# Working through a nanobody interface with a cyclophilin-like protein

The starting design was a 122-residue nanobody set against a cyclophilin-like domain-containing protein from Slackia isoflavoniconvertens. Nothing was tested at the bench: all structures and effects on binding are model predictions.

Target sequence: MVVKCNGVEVVYALNDNAAAKGLVAQLPLELEVQPFSSNEITVYPPSKLDVSDSQLAGSGGRGVLAHYEPWGDVVFFHDDFEGNSSLFELGVAESGVGGIEGMRGTATLEAL

Starting nanobody, numbered sequentially rather than by an antibody scheme: QVQLVESGGGVVQAGGSLRLSCAASGSISSKDILAWYRQAPGNVRRLVAAIIPILDKTNYEDSVRGRFTISRDNAENTVSLQMNSLKPEDTAIYYCNVISTGADRYGGEESWGQGTQVTVSS

The predicted pose of the binder on its target:
Amino acid sequence: MVVKCNGVEVVYALNDNAAAKGLVAQLPLELEVQPFSSNEITVYPPSKLDVSDSQLAGSGGRGVLAHYEPWGDVVFFHDDFEGNSSLFELGVAESGVGGIEGMRGTATLEAL
Amino acid sequence: QVQLVESGGGVVQAGGSLRLSCAASGSISSKDILAWYRQAPGNVRRLVAAIIPILDKTNYEDSVRGRFTISRDNAENTVSLQMNSLKPEDTAIYYCNVISTGADRYGGEESWGQGTQVTVSS
């Protein structure tokens, strides 16, 4: 999945679980990004993700792509985090990690 | 840690209505995430509805949107799920959930109720 936002490009390798496949099935998307806390950029996909076979994100760092089930968002982590029992991993960044924190405005999410 | 006790489950005919209630022992902060989950036989527990006060937002699973309503009653310290137009596929154990929310949305305490059975007969 390629994310483009205000001159930033991030390439994510998504896992094969239903949540990641469900996100890919909604692409292409144009979504407003929202910074949250000191470690997250977030977007809200229009359709719910199925976490039935997902793995917890656990503790991780910049470049993790996750889904927080109660909020319904997809999270682009740009710093360290410790997840809870409702934070699920969707994939990891292969490139562009250093640009995540600077994303503002509208992002385009596209299948490779 | 808040203790949660669900009530209002039972057997109902398809097309009927039920109201689930979740009583909390102790304070629920105005920022806490309040949710109902359900677990059908042979399946994992899944989100049904959530109130996310920091976002001023309520989320619903797609299959229940327009039929179910999650609400909070601060005076009674309860979280409720009004379930209308019930279908056999809504048959599950329903769990109340509270996640304490601080500056980090993951680091708060998670509380779960014991569950209440809802059975929808055709």

The binder's CDR1 and CDR2 gathered around the target's helical P70 and W71, while its framework met K48, D50, S52 and E69. In CDR3, R105 formed salt bridges with the target's E40 and D73, and Y106 and E110 reached the loop around N84.

Each trial modified the current lead, initially this design. Replaced residues always belong to the binder, and the partners they touch to the target.

## Trial 1: I52L and E110D

I52 rested against P70 and W71, while E110 touched N84 and hydrogen-bonded to S85. For this binder, the pair was predicted to hinder binding severely. No reliable pose emerged, so neither the altered branching nor the shorter acid could be singled out.

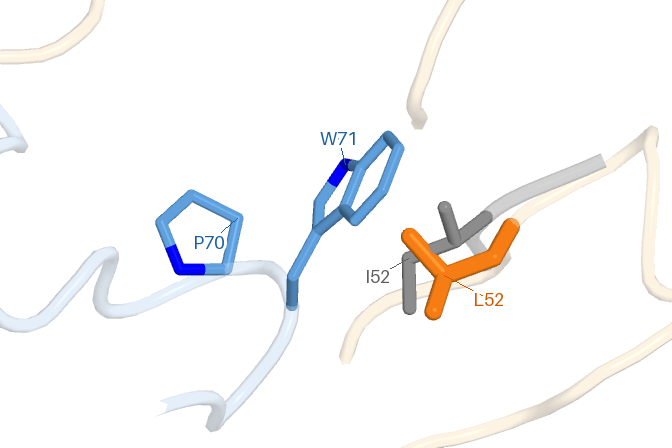
I52L overlaid on the earlier pose beside P70 and W71, with the old side chain gray, the new one orange and target residues blue. Each close-up shows one of several predicted models, with close polar atoms joined by dashes; the text counts only contacts that most of the models share.

## Trial 2: I54V and E110N

I54 lay against the aromatic F36 and W71, and E110 bonded to S85. The modelled hold on the target became looser. The binder's placement was uncertain, though both shorter side chains may have struggled to reach their partners.

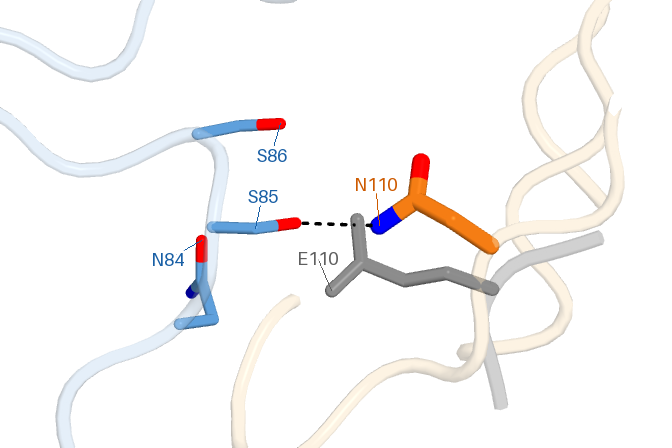
E110N with the target's N84, S85 and S86.

## Trial 3: L55I and I99V

L55 contacted Y44 and W71, while I99 grazed Y68, P70, N84 and S86. This variant was predicted to bind more tightly, and it became the current lead.

I55 kept W71, V99 brushed Y68 and N84, and the binder's I33 gained Y68. The hydrophobic patch may have settled better, but neither replacement was tried alone.

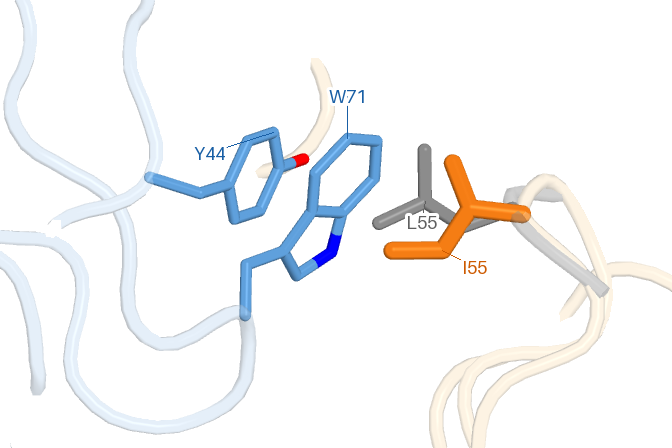
L55I with the target's Y44 and W71.

## Trial 4: A50P and E110D

A50 in CDR2 sat against P70, and E110 still bonded to S85. Together the replacements were predicted to hinder binding greatly.

The pose shifted: P50 met W71, D110 had no stable partner, and the framework lost contacts with the target's S52 and S86. Proline's rigid backbone or aspartate's shorter reach could have been responsible.

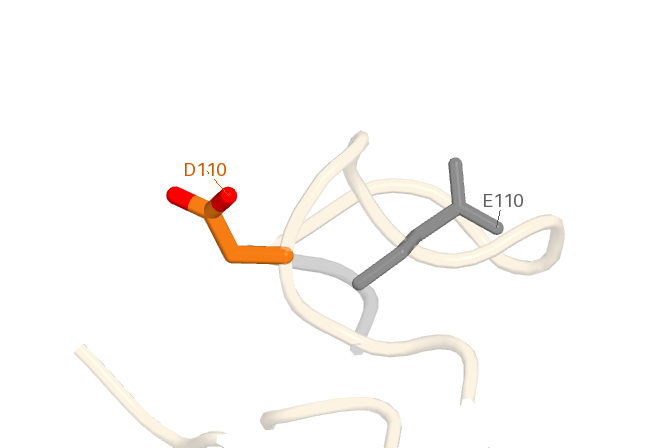
E110D with the old binder overlaid on the new pose and no target residue near enough to draw.

## Trial 5: N59I and Y106D

N59 in CDR2 hydrogen-bonded to the backbone of P70 and W71. Y106 bonded to E40 and nestled among Y68, F77, G83, N84 and L87. The predicted hold was far looser, with no dependable pose. Isoleucine cannot make side-chain hydrogen bonds, and aspartate would put negative charge near E40, so either could have hurt.

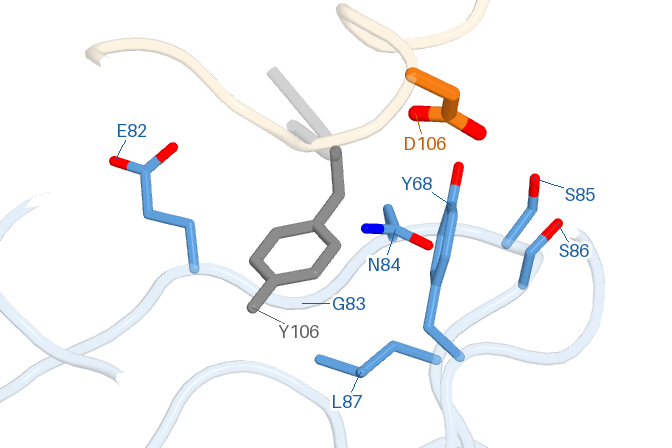
Y106D with the target's Y68 and the stretch from E82 to L87.

## Trial 6: I52S and E110T

I52 covered P70 and W71, and E110 reached N84 and S85. Binding was expected to be much weaker than the current lead's, and the model could not place the binder with confidence. Serine offers little hydrophobic surface, and threonine lacks glutamate's length and charge.

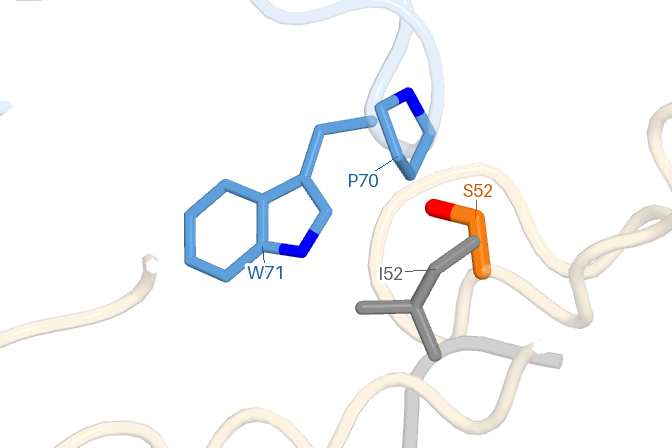
I52S with the target's P70 and W71.

## Trial 7: D104Y and E110N

D104 in CDR3 sat near the like-charged E40, while E110 bonded to S85. The pair was predicted to hinder binding.

The binder shifted, leaving Y104 skimming S37, S38 and N39, and N110 without a lasting contact. Any relief of repulsion was apparently outweighed, perhaps by losing the S85 bonds.

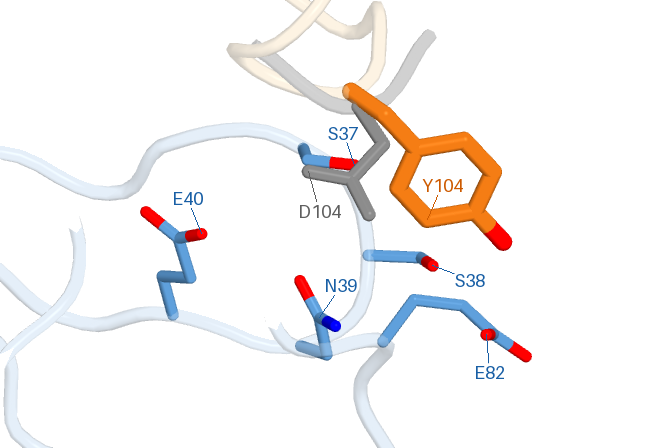
D104Y with the target's S37 to E40 and E82.

## Trial 8: I52V and R105K

I52 touched P70 and W71. R105 lay against F36, Y68 and W71 and paired with E40 and D73. The computed hold tightened, making this the current lead.

V52 retained W71, and the binder's I33 moved from W71 to P70. K105 preserved both salt bridges and also leaned on E40. The smaller valine may have eased packing, though its contribution was not isolated.

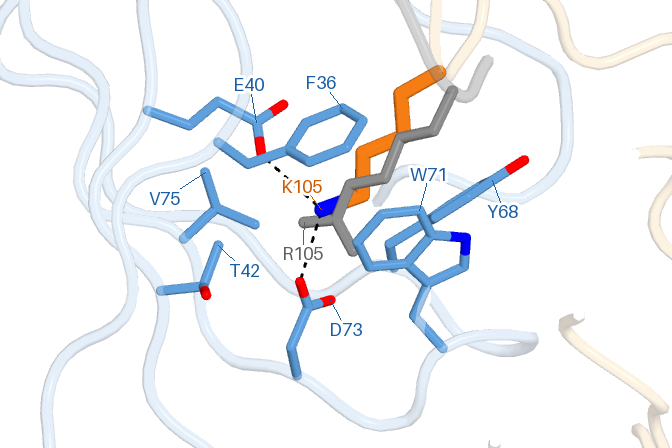
R105K among the target's F36, E40, Y68, W71 and D73.

## Trial 9: V99I and D104Q

V99 brushed Y68 and N84, and D104 had no consistent partner. Predicted binding was about indistinguishable from that of the current lead, which stayed.

I99 grazed Y68, P70 and S86, Q104 remained unengaged, and the framework lost bonds to D50 and S86. Neither position seemed to be an anchor.

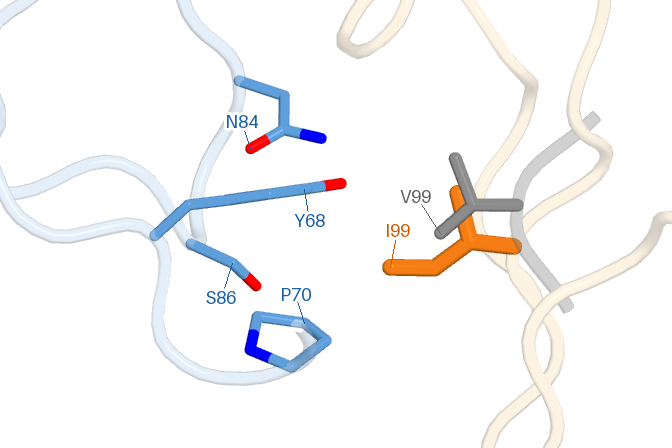
V99I with the target's Y68, P70, N84 and S86.

## Trial 10: I33V and K105R

I33 in CDR1 contacted Y68 and P70, while K105 bridged E40 and D73 and made a backbone hydrogen bond to Y68. For this binder, the pair hindered predicted binding.

V33 only skimmed P70 and W71, and R105 kept the salt bridges but lost the backbone bond. Those small losses may have added up.

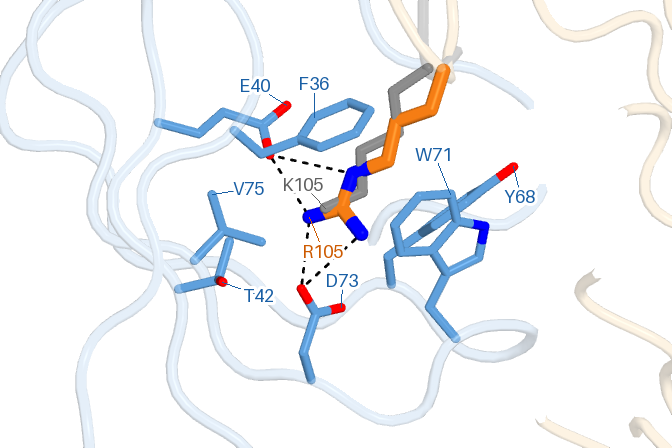
K105R among the target's F36, E40, Y68, W71 and D73.

## Trial 11: D104Q and K105R

D104 lacked a stable contact, and K105 lay between aromatic rings and the acidic E40 and D73. The modelled hold loosened.

Q104 lightly touched the loops around S37 and F81. R105 again lacked the backbone bond to Y68, and the binder's I33 lost P70. With trial 10, this suggested that lysine suited this version of CDR3 better.

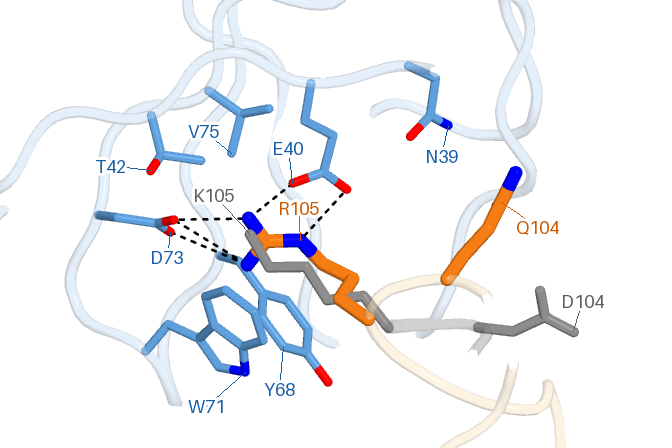
K105R and D104Q with the target's N39, E40, Y68, W71 and D73.

## Trial 12: D104Q, K105R and G107D

Neither D104 nor G107 engaged the target steadily, while K105 held its salt bridges. This combination was predicted to bind more tightly, and it became the current lead.

R105 kept both bridges, and Q104 brushed the nearby loops. Y106 gained E82 but lost F77, L87 and its bond to E40. Only G107D separated this variant from trial 11, so it made the difference in this setting. Since D107 had no lasting target contact, it may have acted by restricting a flexible loop.

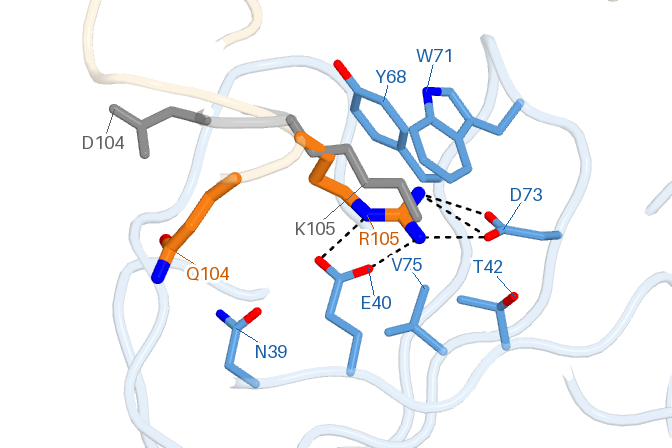
K105R and D104Q with the target's N39, E40, Y68, W71 and D73.

## Trial 13: N59L and R105F

N59 bonded to the backbone of P70 and W71, and R105 paired with E40 and D73. The replacements were predicted to hinder binding badly, and no trustworthy pose emerged. Both put nonpolar groups where polar ones had partners, which probably left those target atoms unsatisfied.

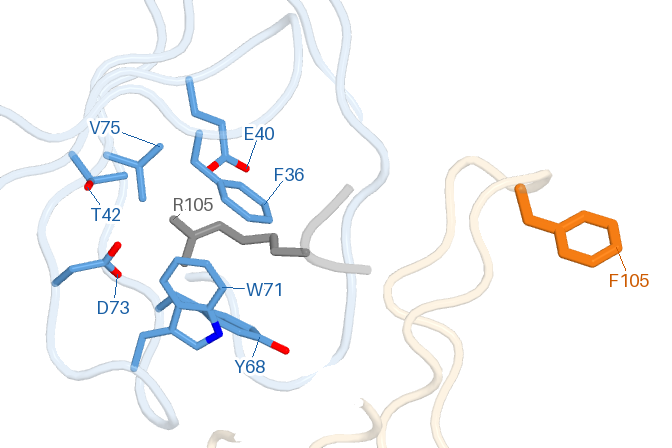
R105F overlaid on the earlier pose among the target's F36, E40, Y68, W71 and D73.

## Trial 14: I55L and A103S

I55 touched Y44 and W71, and the backbone of A103 in CDR3 bonded to S37. The predicted hold became much looser.

S103 kept that bond, but L55 lost W71 and V52 lost P70. A preference for isoleucine at 55 would agree with trial 3, although these changes hardly explain so large a drop.

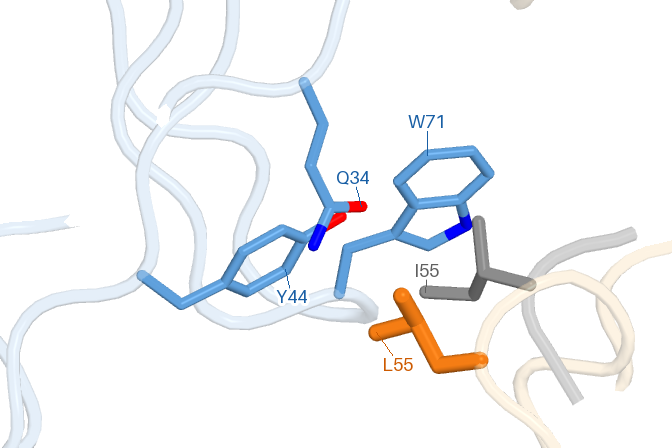
I55L with the target's Q34, Y44 and W71.

## Trial 15: I33T and R105Y

I33 rested on Y68 and P70, while R105 touched Y68 and W71 and bridged E40 and D73. Computed binding was far weaker than the current lead's.

T33 hydrogen-bonded to W71, but Y105 merely grazed S37. Losing both salt bridges and the hydrophobic packing likely cost more than the new bond returned.

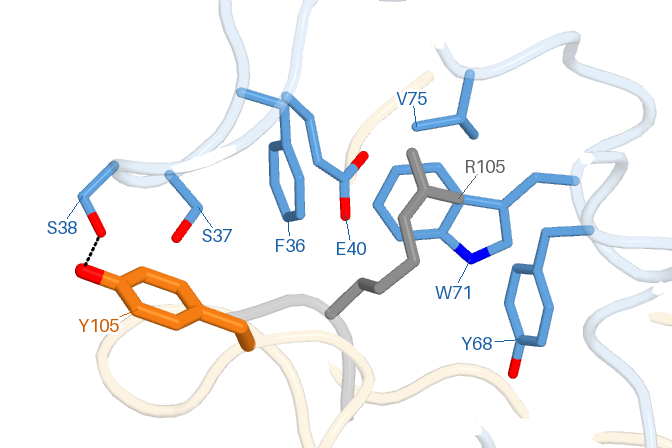
R105Y with the target's F36, S37, E40, Y68 and W71.

## Trial 16: V99T, A103K and Y106W

V99 brushed Y68, A103 bonded through its backbone to S37, and Y106 lay along E82, G83 and N84. The trio was predicted to hinder binding strongly.

T99 stayed peripheral and K103 kept the backbone bond. W106 reached Y68 and L87 and bonded to the backbone of E82 and G83. These richer contacts do not account for the result.

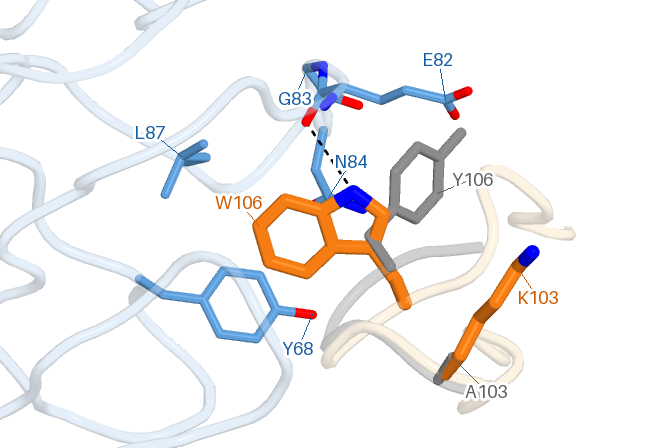
Y106W and A103K with the target's Y68, E82, G83, N84 and L87.

## Trial 17: I33V and V99I

I33 contacted Y68 and P70, and V99 only brushed Y68. The modelled hold was tighter, and this became the current lead.

V33 kept P70, while I99 extended lightly to P70, N84 and S86. Shrinking one side chain may have made room for enlarging the other. That would fit trials 9 and 10, where each appeared without the other and brought no predicted gain.

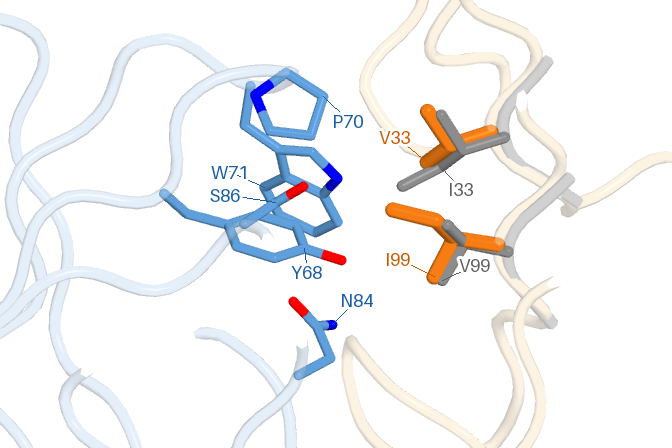
I33V and V99I with the target's Y68, P70, W71, N84 and S86.

## Trial 18: N59I and Q104K

N59 still bonded to the backbone of P70 and W71, and Q104 skimmed the loops around S37 and F81. This variant was expected to bind far more weakly, and its pose was unresolved. Every hydrophobic replacement at 59 had coincided with such a result, pointing toward the lost hydrogen bonds without clearing K104.

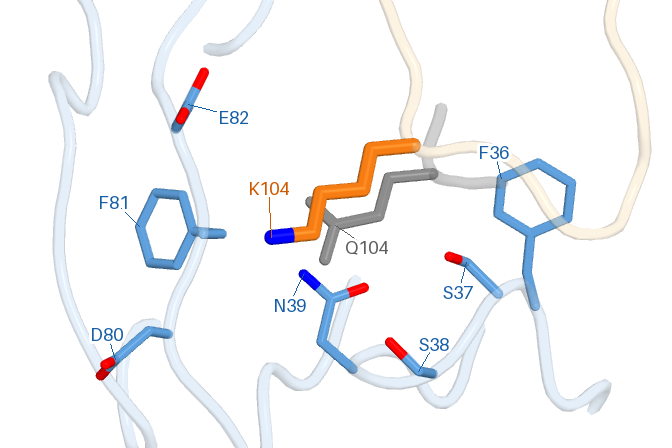
Q104K with the target's F36 to N39 and D80 to E82.

## Trial 19: V52I, Q104N and Y106H

V52 touched W71, Q104 grazed the loops around S37 and F81, and Y106 lay along E82 to N84. The combination was predicted to hinder binding sharply.

I52 regained P70, N104 bonded to S37, and H106 bonded to E40 and the E82 backbone. V33 lost P70, perhaps through crowding, but the contacts leave the size of the drop unexplained.

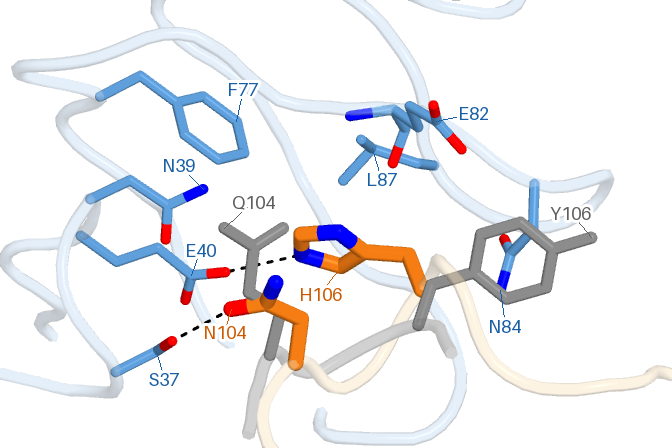
Y106H and Q104N with the target's S37, N39, E40, F77, E82, N84 and L87.

## The resulting design

The best design came from trial 17 and differed from the start by I33V, I52V, L55I, D104Q and G107D. It was predicted to bind far better than the start, with a confidently modelled interface.

Final sequence: QVQLVESGGGVVQAGGSLRLSCAASGSISSKDVLAWYRQAPGNVRRLVAAIVPIIDKTNYEDSVRGRFTISRDNAENTVSLQMNSLKPEDTAIYYCNVISTGAQRYDGEESWGQGTQVTVSS

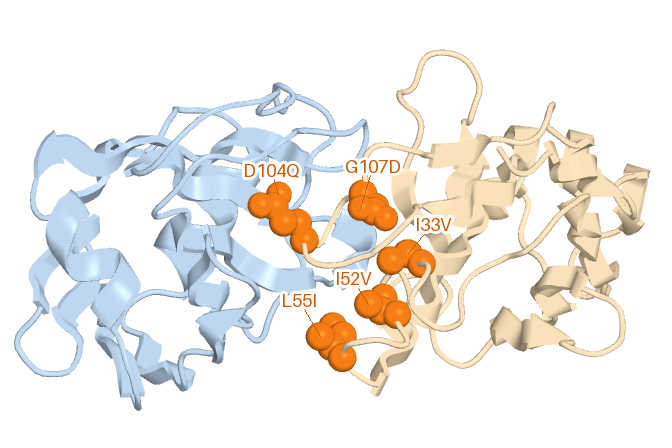
The final complex, with the target pale blue, the binder pale orange and side chains that differ from the start as orange spheres.

## What this target wants

The predictions favor compact, branched hydrophobic side chains around the target's P70 and W71, supplied by the binder's V33, V52, I54 and I55, with I99 at the edge. They also favor asparagine at 59 for backbone hydrogen bonds and a long, positive side chain at 105 to reach the target's E40 and D73. Whether lysine or arginine fared better depended on the surrounding design.

Toward the target's E82 to S85 loop, they favor keeping the binder's Y106 and E110, with D107 possibly shaping CDR3. The framework adds support through Y37, R46 and L47, which meet the target's S86, D50 and E69.

The replacements to avoid are hydrophobic residues at 59, aromatics at 105, substitutes for Y106 and shorter side chains at 110. Each was tried only alongside other changes, so these warnings rest on recurring patterns, and extra contacts alone were no guarantee of tighter predicted binding.